Fitting a nanobody to an arginine-rich, tryptophan-bearing surface

The target is an Mth938-like domain-containing protein from bacteria, and the binder is a nanobody, a single antibody domain that reaches its partner mainly through three loops, CDR1, CDR2 and CDR3. The surface poses a mixed chemical problem. Several arginines and histidines invite acidic or polar partners, an exposed tryptophan and a phenylalanine invite nonpolar or aromatic contact, and small residues between them leave limited room for bulk. A good binder must place charge and greasy surface side by side without letting one disturb the other. The effects described here are what a structure prediction model expects, not laboratory measurements, and real binding may differ.

Target sequence: MDEVRVGNYRFGEVEVDGRPFRRDLKIVRGRVREGWWRDRGHAVGEADLVDVIEARPAVLVLGTGASGLMRPDPGLEEALAAREIRLEALPSARAVERFNELCREMGAERVALAIHLTC
Starting nanobody sequence: QVQLVESGGGLVQPGGRLRLSCAASGFTFSKAELQWYRQSPGTERELVAAIADDPDGQDYGDSVKGRFTISRDNAKTTVYLEMNSLKPEDTATYYCSADWPRDQYWGRGTQVTVSS

Residues are numbered sequentially along each chain. In the starting model, binder E33 in CDR1 hydrogen-bonded to target H42, H116 and T118. On the framework, E44 formed a salt bridge with target R22, and L47 packed against F11 and T118. In CDR2, A50 touched F11, A52 touched H42, P55 touched L69, and D59 combined packing on F11 and C119 with a hydrogen bond to S67. In CDR3, D99 paired with R23 and packed on W37, R102 paired with D39 and also engaged W37, and Q104 hydrogen-bonded to R23. This design was the first parent, the reference for each candidate until a better one replaced it.

The first candidate carried three mutations: E to F at position 33, D to W at position 103 and Q to D at position 104. Following them, binding to the target was predicted to be greatly reduced, so the parent stayed. The model could not settle on a placement for the variant. In the parent, E33 held three polar target residues and Q104 held R23, while D103 made only slight contact with W37. Phenylalanine cannot replace the hydrogen bonds of E33, which may have contributed, though the three changes cannot be separated.

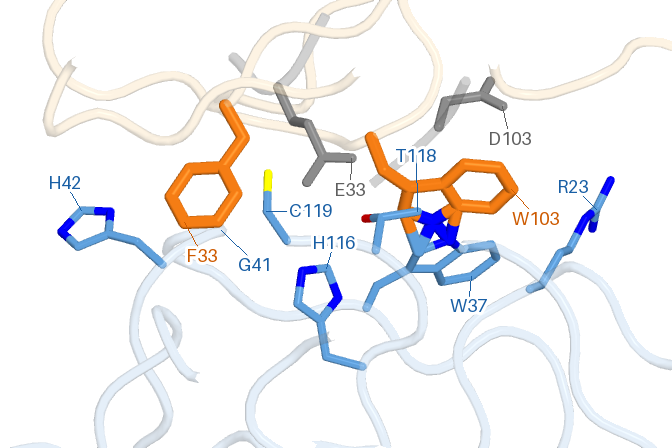
Mutations E33F and D103W near target residues R23, W37, H42, H116 and T118, with the old side chains in gray, the new ones in orange and the target in blue. Dashes in these pictures mark polar contacts in a single prediction; the text counts only contacts that most of the models share.

The next candidate combined D to L at position 56, D to R at position 59 and R to N at position 102. In silico, the variant's affinity declined sharply relative to the parent, which was kept. Again no reliable arrangement emerged. D56 had only grazed target L69, but D59 had bonded to S67 and packed on F11 and C119, and R102 had paired with D39. Asparagine has no charge with which to keep that salt bridge, one plausible part of the loss.

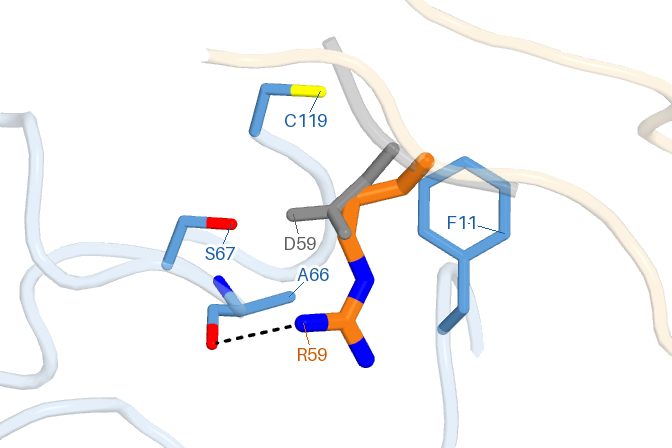
Mutation D59R beside target residues F11, A66, S67 and C119.

A CDR3 candidate followed, with W to Y at position 100, P to V at position 101 and R to E at position 102. Swapped into the parent, this trio was predicted to boost binding to the target, and it became the new parent. The whole pose shifted. Y100 now packed on target W37, where W100 had made no steady contact. V101 also packed on W37, and its backbone hydrogen-bonded to R23, as did the backbone of E102. The R102 salt bridge with D39 was gone, and E33 lost its contacts with H42 and C119. Elsewhere, E44 paired with R10, though it also sat near the like-charged E13, and D53 bonded to the backbone of G41. An acidic residue at 102 may suit the neighborhood of R23 better than a basic one, but the gain belongs to the three mutations together.

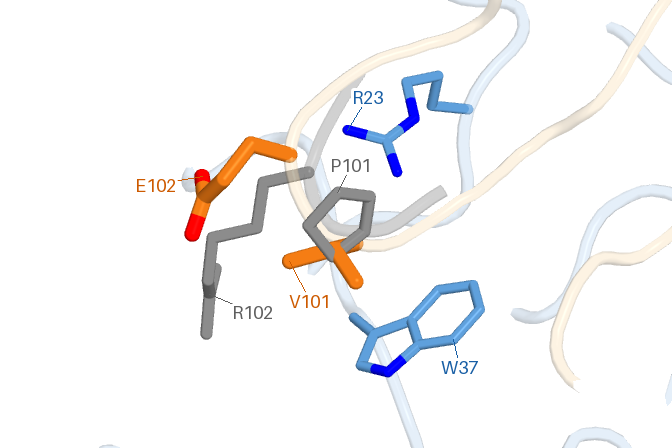
Mutations P101V and R102E near target residues R23 and W37, with the old binder laid onto the new pose.

On this parent, the next candidate paired A to W at position 52 with Q to D at position 104. The outcome for engagement of the target was a predicted loss, and the parent was retained. W52 did touch more of the target, packing on G41 as well as H42. However, D53 lost its hydrogen bond to the G41 backbone, A50 lost its packing on C119, and position 104 lost its faint contact with R22 and R23. The bulk of tryptophan may have disturbed its CDR2 neighbors.

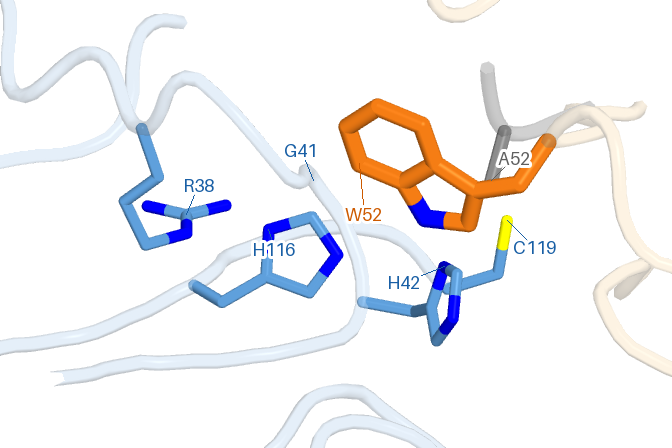
Mutation A52W near target residues R38, G41, H42, H116 and C119.

A single mutation came next, G to L at position 57 in CDR2. Scoring against the target placed it level with the parent in the prediction, so the parent did not change. G57 had lightly touched target H42 and C119, whereas L57 packed properly on H42. That extra nonpolar contact brought no predicted benefit, perhaps because leucine offers a histidine nothing polar.

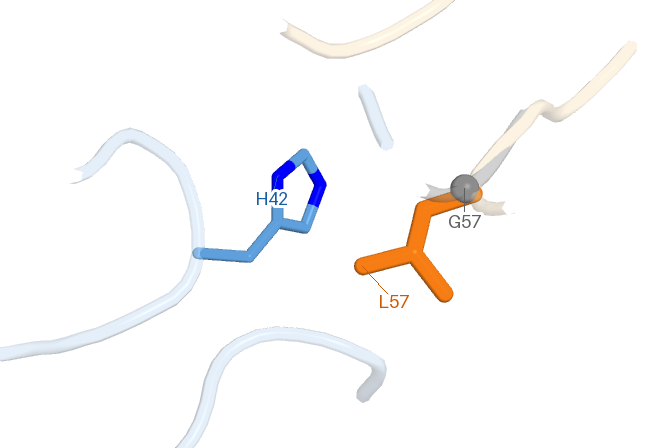
Mutation G57L beside target residue H42.

Three CDR2 mutations were then made together: A to V at position 50, D to Y at position 53 and P to Q at position 55. Following them, predicted binding to the target was greatly reduced, and the parent stayed. This was not for want of contacts. V50 packed on F11 and T118, Y53 engaged W37, R38 and G41, and Q55 reached H42. But L47 lost T118, A52 lost H42, and Y100 lost its packing on W37. Y53 now occupied W37 instead, so the two aromatic side chains may have competed for it.

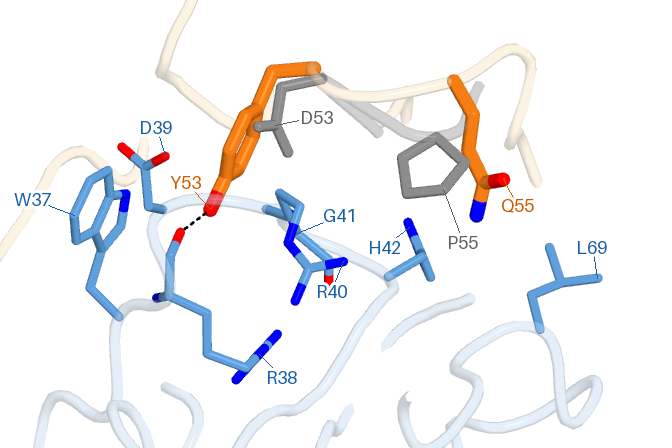
Mutations D53Y and P55Q near target residues W37, R38, G41, H42 and L69.

The following candidate joined K to V at position 31 with A to W at position 52. In silico, its affinity declined relative to the parent, which was carried on. W52 packed on G41, H42, H116 and C119, and E33 gained packing on T118. Against that, V31 kept only a slight touch on W37, D53 again lost the G41 backbone, A50 lost C119, and Y100 came away from W37. As with the earlier W52 variant, added bulk may have cost neighboring contacts.

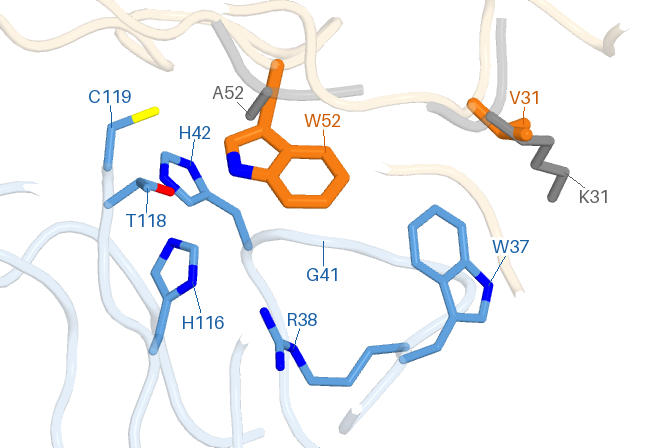
Mutations K31V and A52W near target residues W37, G41, H42, H116 and C119.

Next came E to Q at position 33, P to G at position 55 and V to K at position 101. Swapped into the parent, the set was predicted to impair binding severely, and it was not adopted. Q33 kept the hydrogen bond to target T118, and position 55 had no steady contact before or after. K101 still packed on W37 but lost the backbone hydrogen bond to R23, and E44 lost R10. A lysine near R23 puts like charges close together, a possible reason, although the variant does not isolate it.

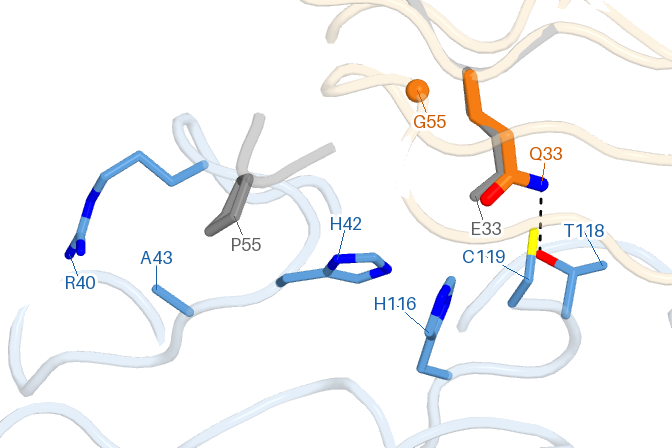
Mutations E33Q and P55G near target residues R40, H42, A43, H116 and T118.

Position 101 was then changed alone, from V to P. The outcome for engagement of the target was a large predicted loss, and V101 remained in the parent. P101 still packed on W37, but its backbone hydrogen bond to R23 disappeared, Y100 lost W37, and D59 lost C119. Proline's ring leaves its backbone less able to hydrogen-bond, which fits the missing link to R23.

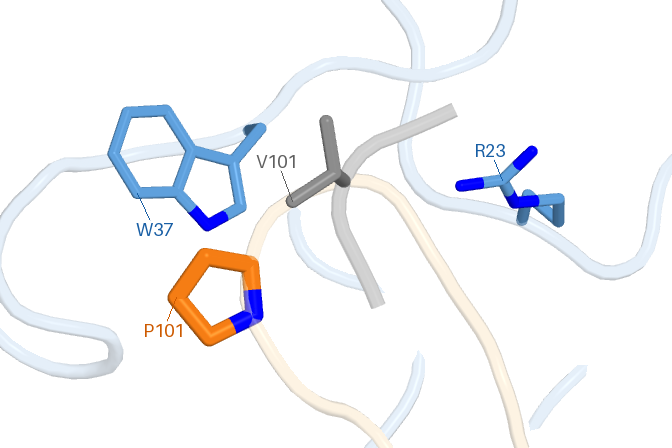
Mutation V101P near target residues R23 and W37.

A CDR2 pair followed, A to S at position 52 and P to A at position 55. Scoring against the target placed it above the parent in the prediction, so it became the new parent. The contacts do not explain why. S52 packed on target H42 just as A52 had, and position 55 had no steady contact with either residue. Nor can the benefit be divided between the two mutations.

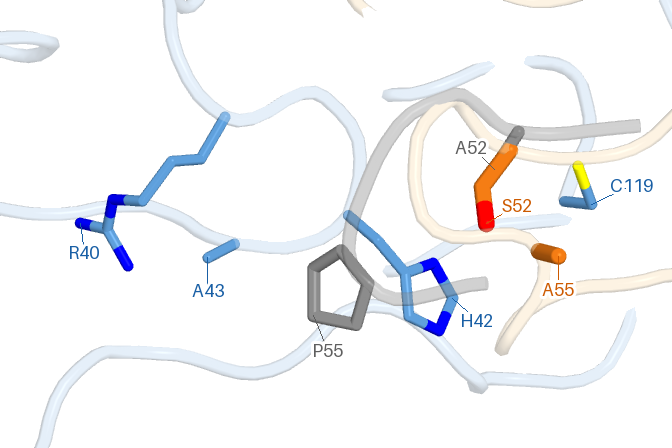
Mutations A52S and P55A near target residues R40, H42, A43 and C119.

With S52 and A55 in place, the next candidate combined K to N at position 31 with Y to F at position 100. Following these mutations, binding to the target was predicted to be reduced, and the parent was kept. In this parent, K31 formed a salt bridge with target D39. N31 carries no charge and only grazed W37. F100 still packed on W37, so the lost salt bridge is the clearest difference, though not proof of cause.

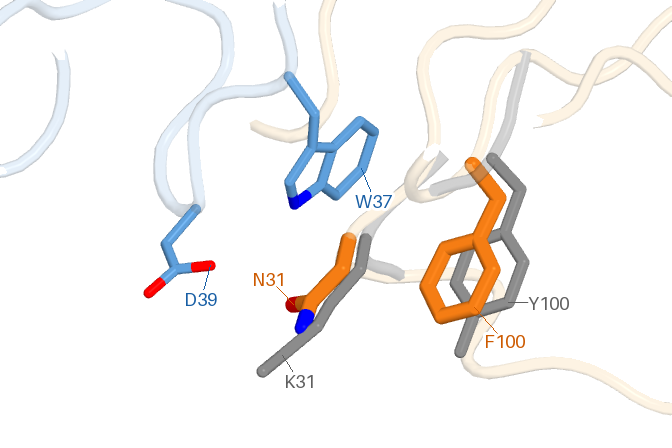
Mutations K31N and Y100F near target residues W37 and D39.

Three mutations were combined next: E to I at position 33, G to L at position 57 and D to P at position 99. In silico, the variant's affinity fell far below the parent's, and the parent stood. The binder adopted a different pose, with I33 packing on F11 and L57 on G12. E33 had bonded to T118 and D99 had paired with R23. Both replacements are uncharged and nonpolar, so neither could preserve those polar links.

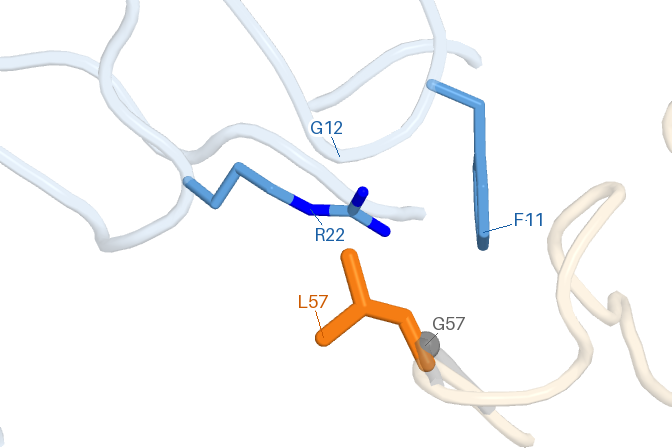
Mutation G57L near target residues F11, G12 and R22, with the old binder laid onto the new pose.

The next candidate carried D to S at position 59 and Q to D at position 104. Swapped into the parent, the pair was predicted to impair binding badly, and neither mutation was kept. S59 still packed on F11 and C119 but lost its hydrogen bonds to S67, while E44 lost its salt bridge with R10. Position 104 brushed R23 either way. Serine is shorter than aspartate and uncharged, which may explain the lost S67 contacts.

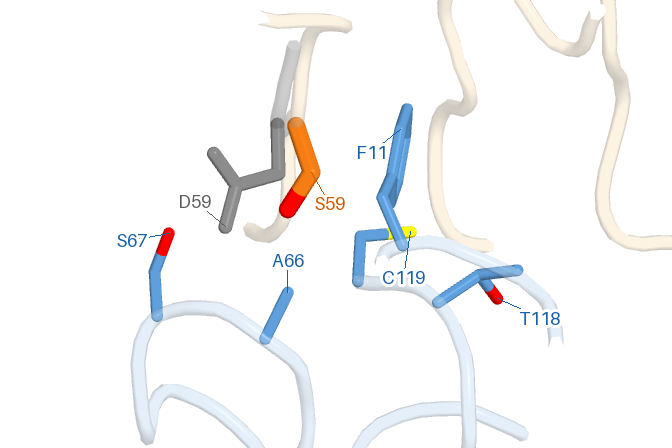
Mutation D59S near target residues F11, A66, S67 and C119.

Then came A to R at position 50 with S to T at position 52. The outcome for engagement of the target was a large predicted loss, so the parent remained. No dependable placement was found. A50 had packed on F11 and C119, and S52 on H42. A long, charged arginine is a poor match for the space a small alanine had filled against F11, a likely but unisolated contributor.

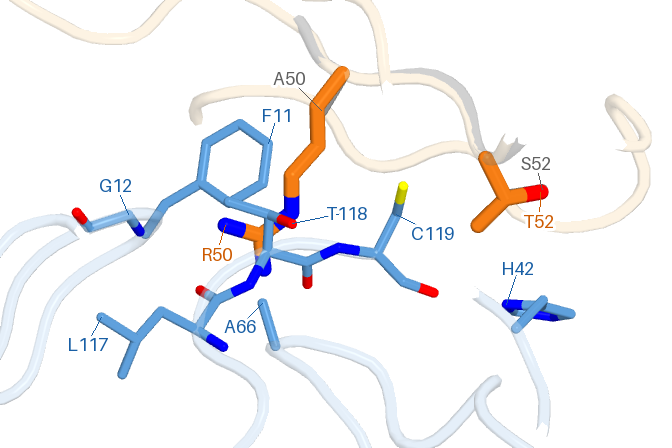
Mutations A50R and S52T near target residues F11, H42, T118 and C119, with the variant laid onto the earlier design's pose.

Position 57 was revisited alone, this time from G to I. Scoring against the target placed it below the parent in the prediction, and G57 was retained. I57 packed on H42, L69 and C119, all of which glycine had only skimmed. In exchange, S52 lost its packing on H42, and D59 lost its hydrogen bond to the S67 backbone. The larger side chain may have gained its contacts at its neighbors' expense.

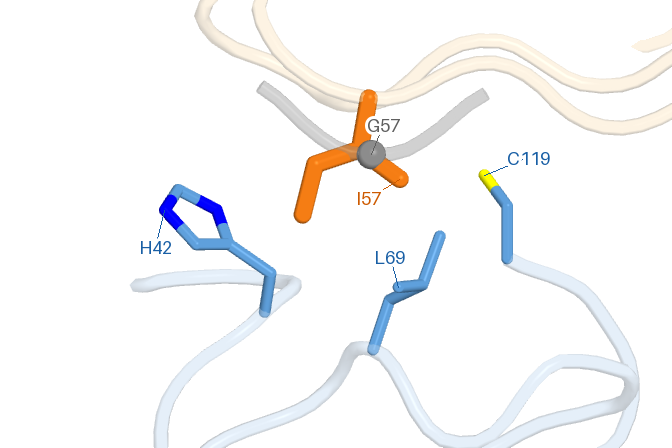
Mutation G57I beside target residues H42, L69 and C119.

Another single mutation changed S to N at position 52. Following it, binding to the target was predicted to be enhanced, and N52 entered the new parent. N52 itself touched H42 and C119 only lightly, and A50 and D59 both lost packing on C119. The gain lay next door: D53 now packed on G41 and hydrogen-bonded to H42, through both its backbone and its side chain. Polar, modest-sized asparagine may favor this arrangement, although the contacts do not show how.

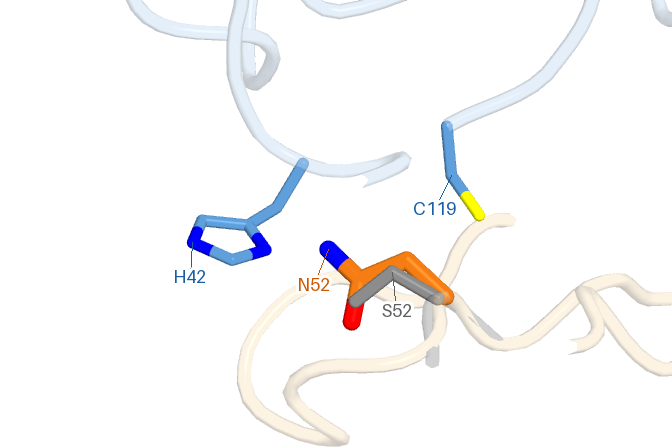
Mutation S52N beside target residues H42 and C119.

The next candidate combined K to R at position 31, Y to F at position 100 and V to R at position 101. In silico, its affinity declined relative to the parent, which was kept. R31 exchanged the salt bridge with D39 for a hydrogen bond to that residue's backbone. F100 only skimmed W37, R101 lost its backbone bond to R23, and E44 lost R10. Another arginine beside R23 adds like charge, one possible source of the loss.

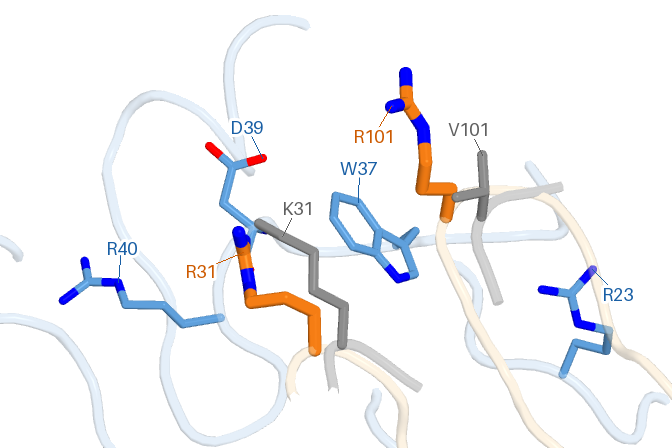
Mutations K31R and V101R near target residues R23, W37, D39 and R40.

E to P at position 33, D to E at position 99 and Y to E at position 100 were then tested together. Swapped into the parent, they were predicted to impair binding severely, and the parent stayed. The model gave no trustworthy pose. E33 had bonded to T118, D99 had paired with R23, and Y100 had packed on W37. Glutamate lacks the aromatic face that tyrosine offered W37, but the blame cannot be assigned among the three.

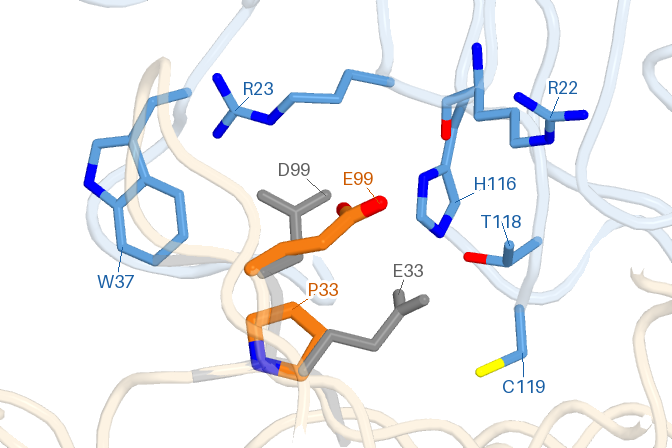
Mutations E33P and D99E near target residues R22, R23, W37, H116 and T118, with the variant laid onto the earlier design's pose.

The last candidate changed A to W at position 50 alone. The outcome for engagement of the target was a large predicted loss, leaving the parent unchanged. A50 had packed neatly on F11, while the variant settled into no convincing pose. Tryptophan is probably too large for the space alanine occupied.

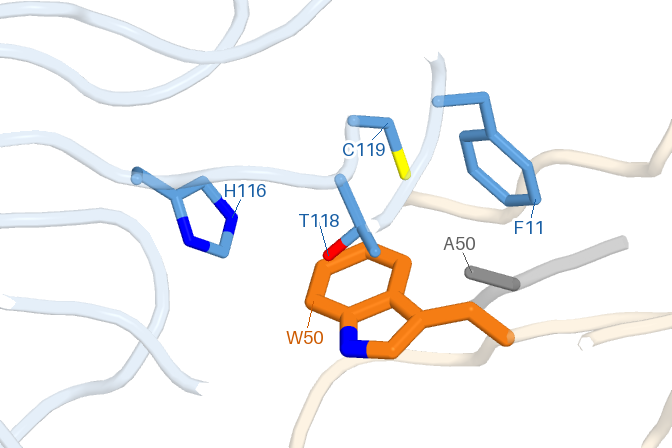
Mutation A50W near target residues F11, H116, T118 and C119.

The best design overall was therefore the parent that gained N52. It differs from the start by A52N, P55A, W100Y, P101V and R102E, and its binding was predicted to be far stronger than that of the starting nanobody.

Final nanobody sequence: QVQLVESGGGLVQPGGRLRLSCAASGFTFSKAELQWYRQSPGTERELVAAINDDADGQDYGDSVKGRFTISRDNAKTTVYLEMNSLKPEDTATYYCSADYVEDQYWGRGTQVTVSS

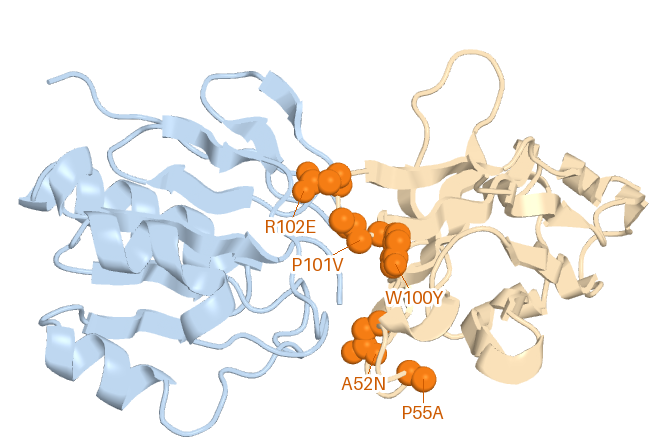
The whole final complex, with the target in pale blue, the binder in pale orange and the side chains that differ from the start as orange spheres.

What does this target want from a binder? The predictions favor acidic residues facing its arginines, with D99 paired to R23 and E44 to R10. They also favor a hydrogen-bonding residue at 33 to hold T118. Every replacement of E33 or D99 fared far worse, but always in company, so their individual worth is unproven. K31 suits target D39, and its V, N and R replacements all lost ground, again alongside other mutations.

In CDR3, Y100 offers W37 an aromatic surface, and V101 adds nonpolar contact along with a backbone bond to R23. The evidence at 101 is firmest for avoiding proline, which caused a large predicted loss on its own. Lysine and arginine there also appeared only in weaker candidates. E102 arrived in a successful trio and reaches R23 through its backbone, so the value of its side chain remains open.

In CDR2, small size matters most at position 50, where alanine fits against F11 and tryptophan alone was severely damaging. Position 52 favors a compact polar residue: asparagine improved on serine by itself, while both candidates with tryptophan lost. D53 serves G41 and H42, and D59 serves S67 and F11; their replacements did badly, though never alone. Glycine is a sound choice at 57, since leucine alone brought no gain and isoleucine alone brought a loss.

The broader lesson is to avoid bulk or positive charge where small, acidic or backbone-bonded residues already fit, and not to judge a mutation by its own new contacts alone. Several variants touched more of the target at the mutated position, yet were predicted to bind less well as neighboring contacts slipped away.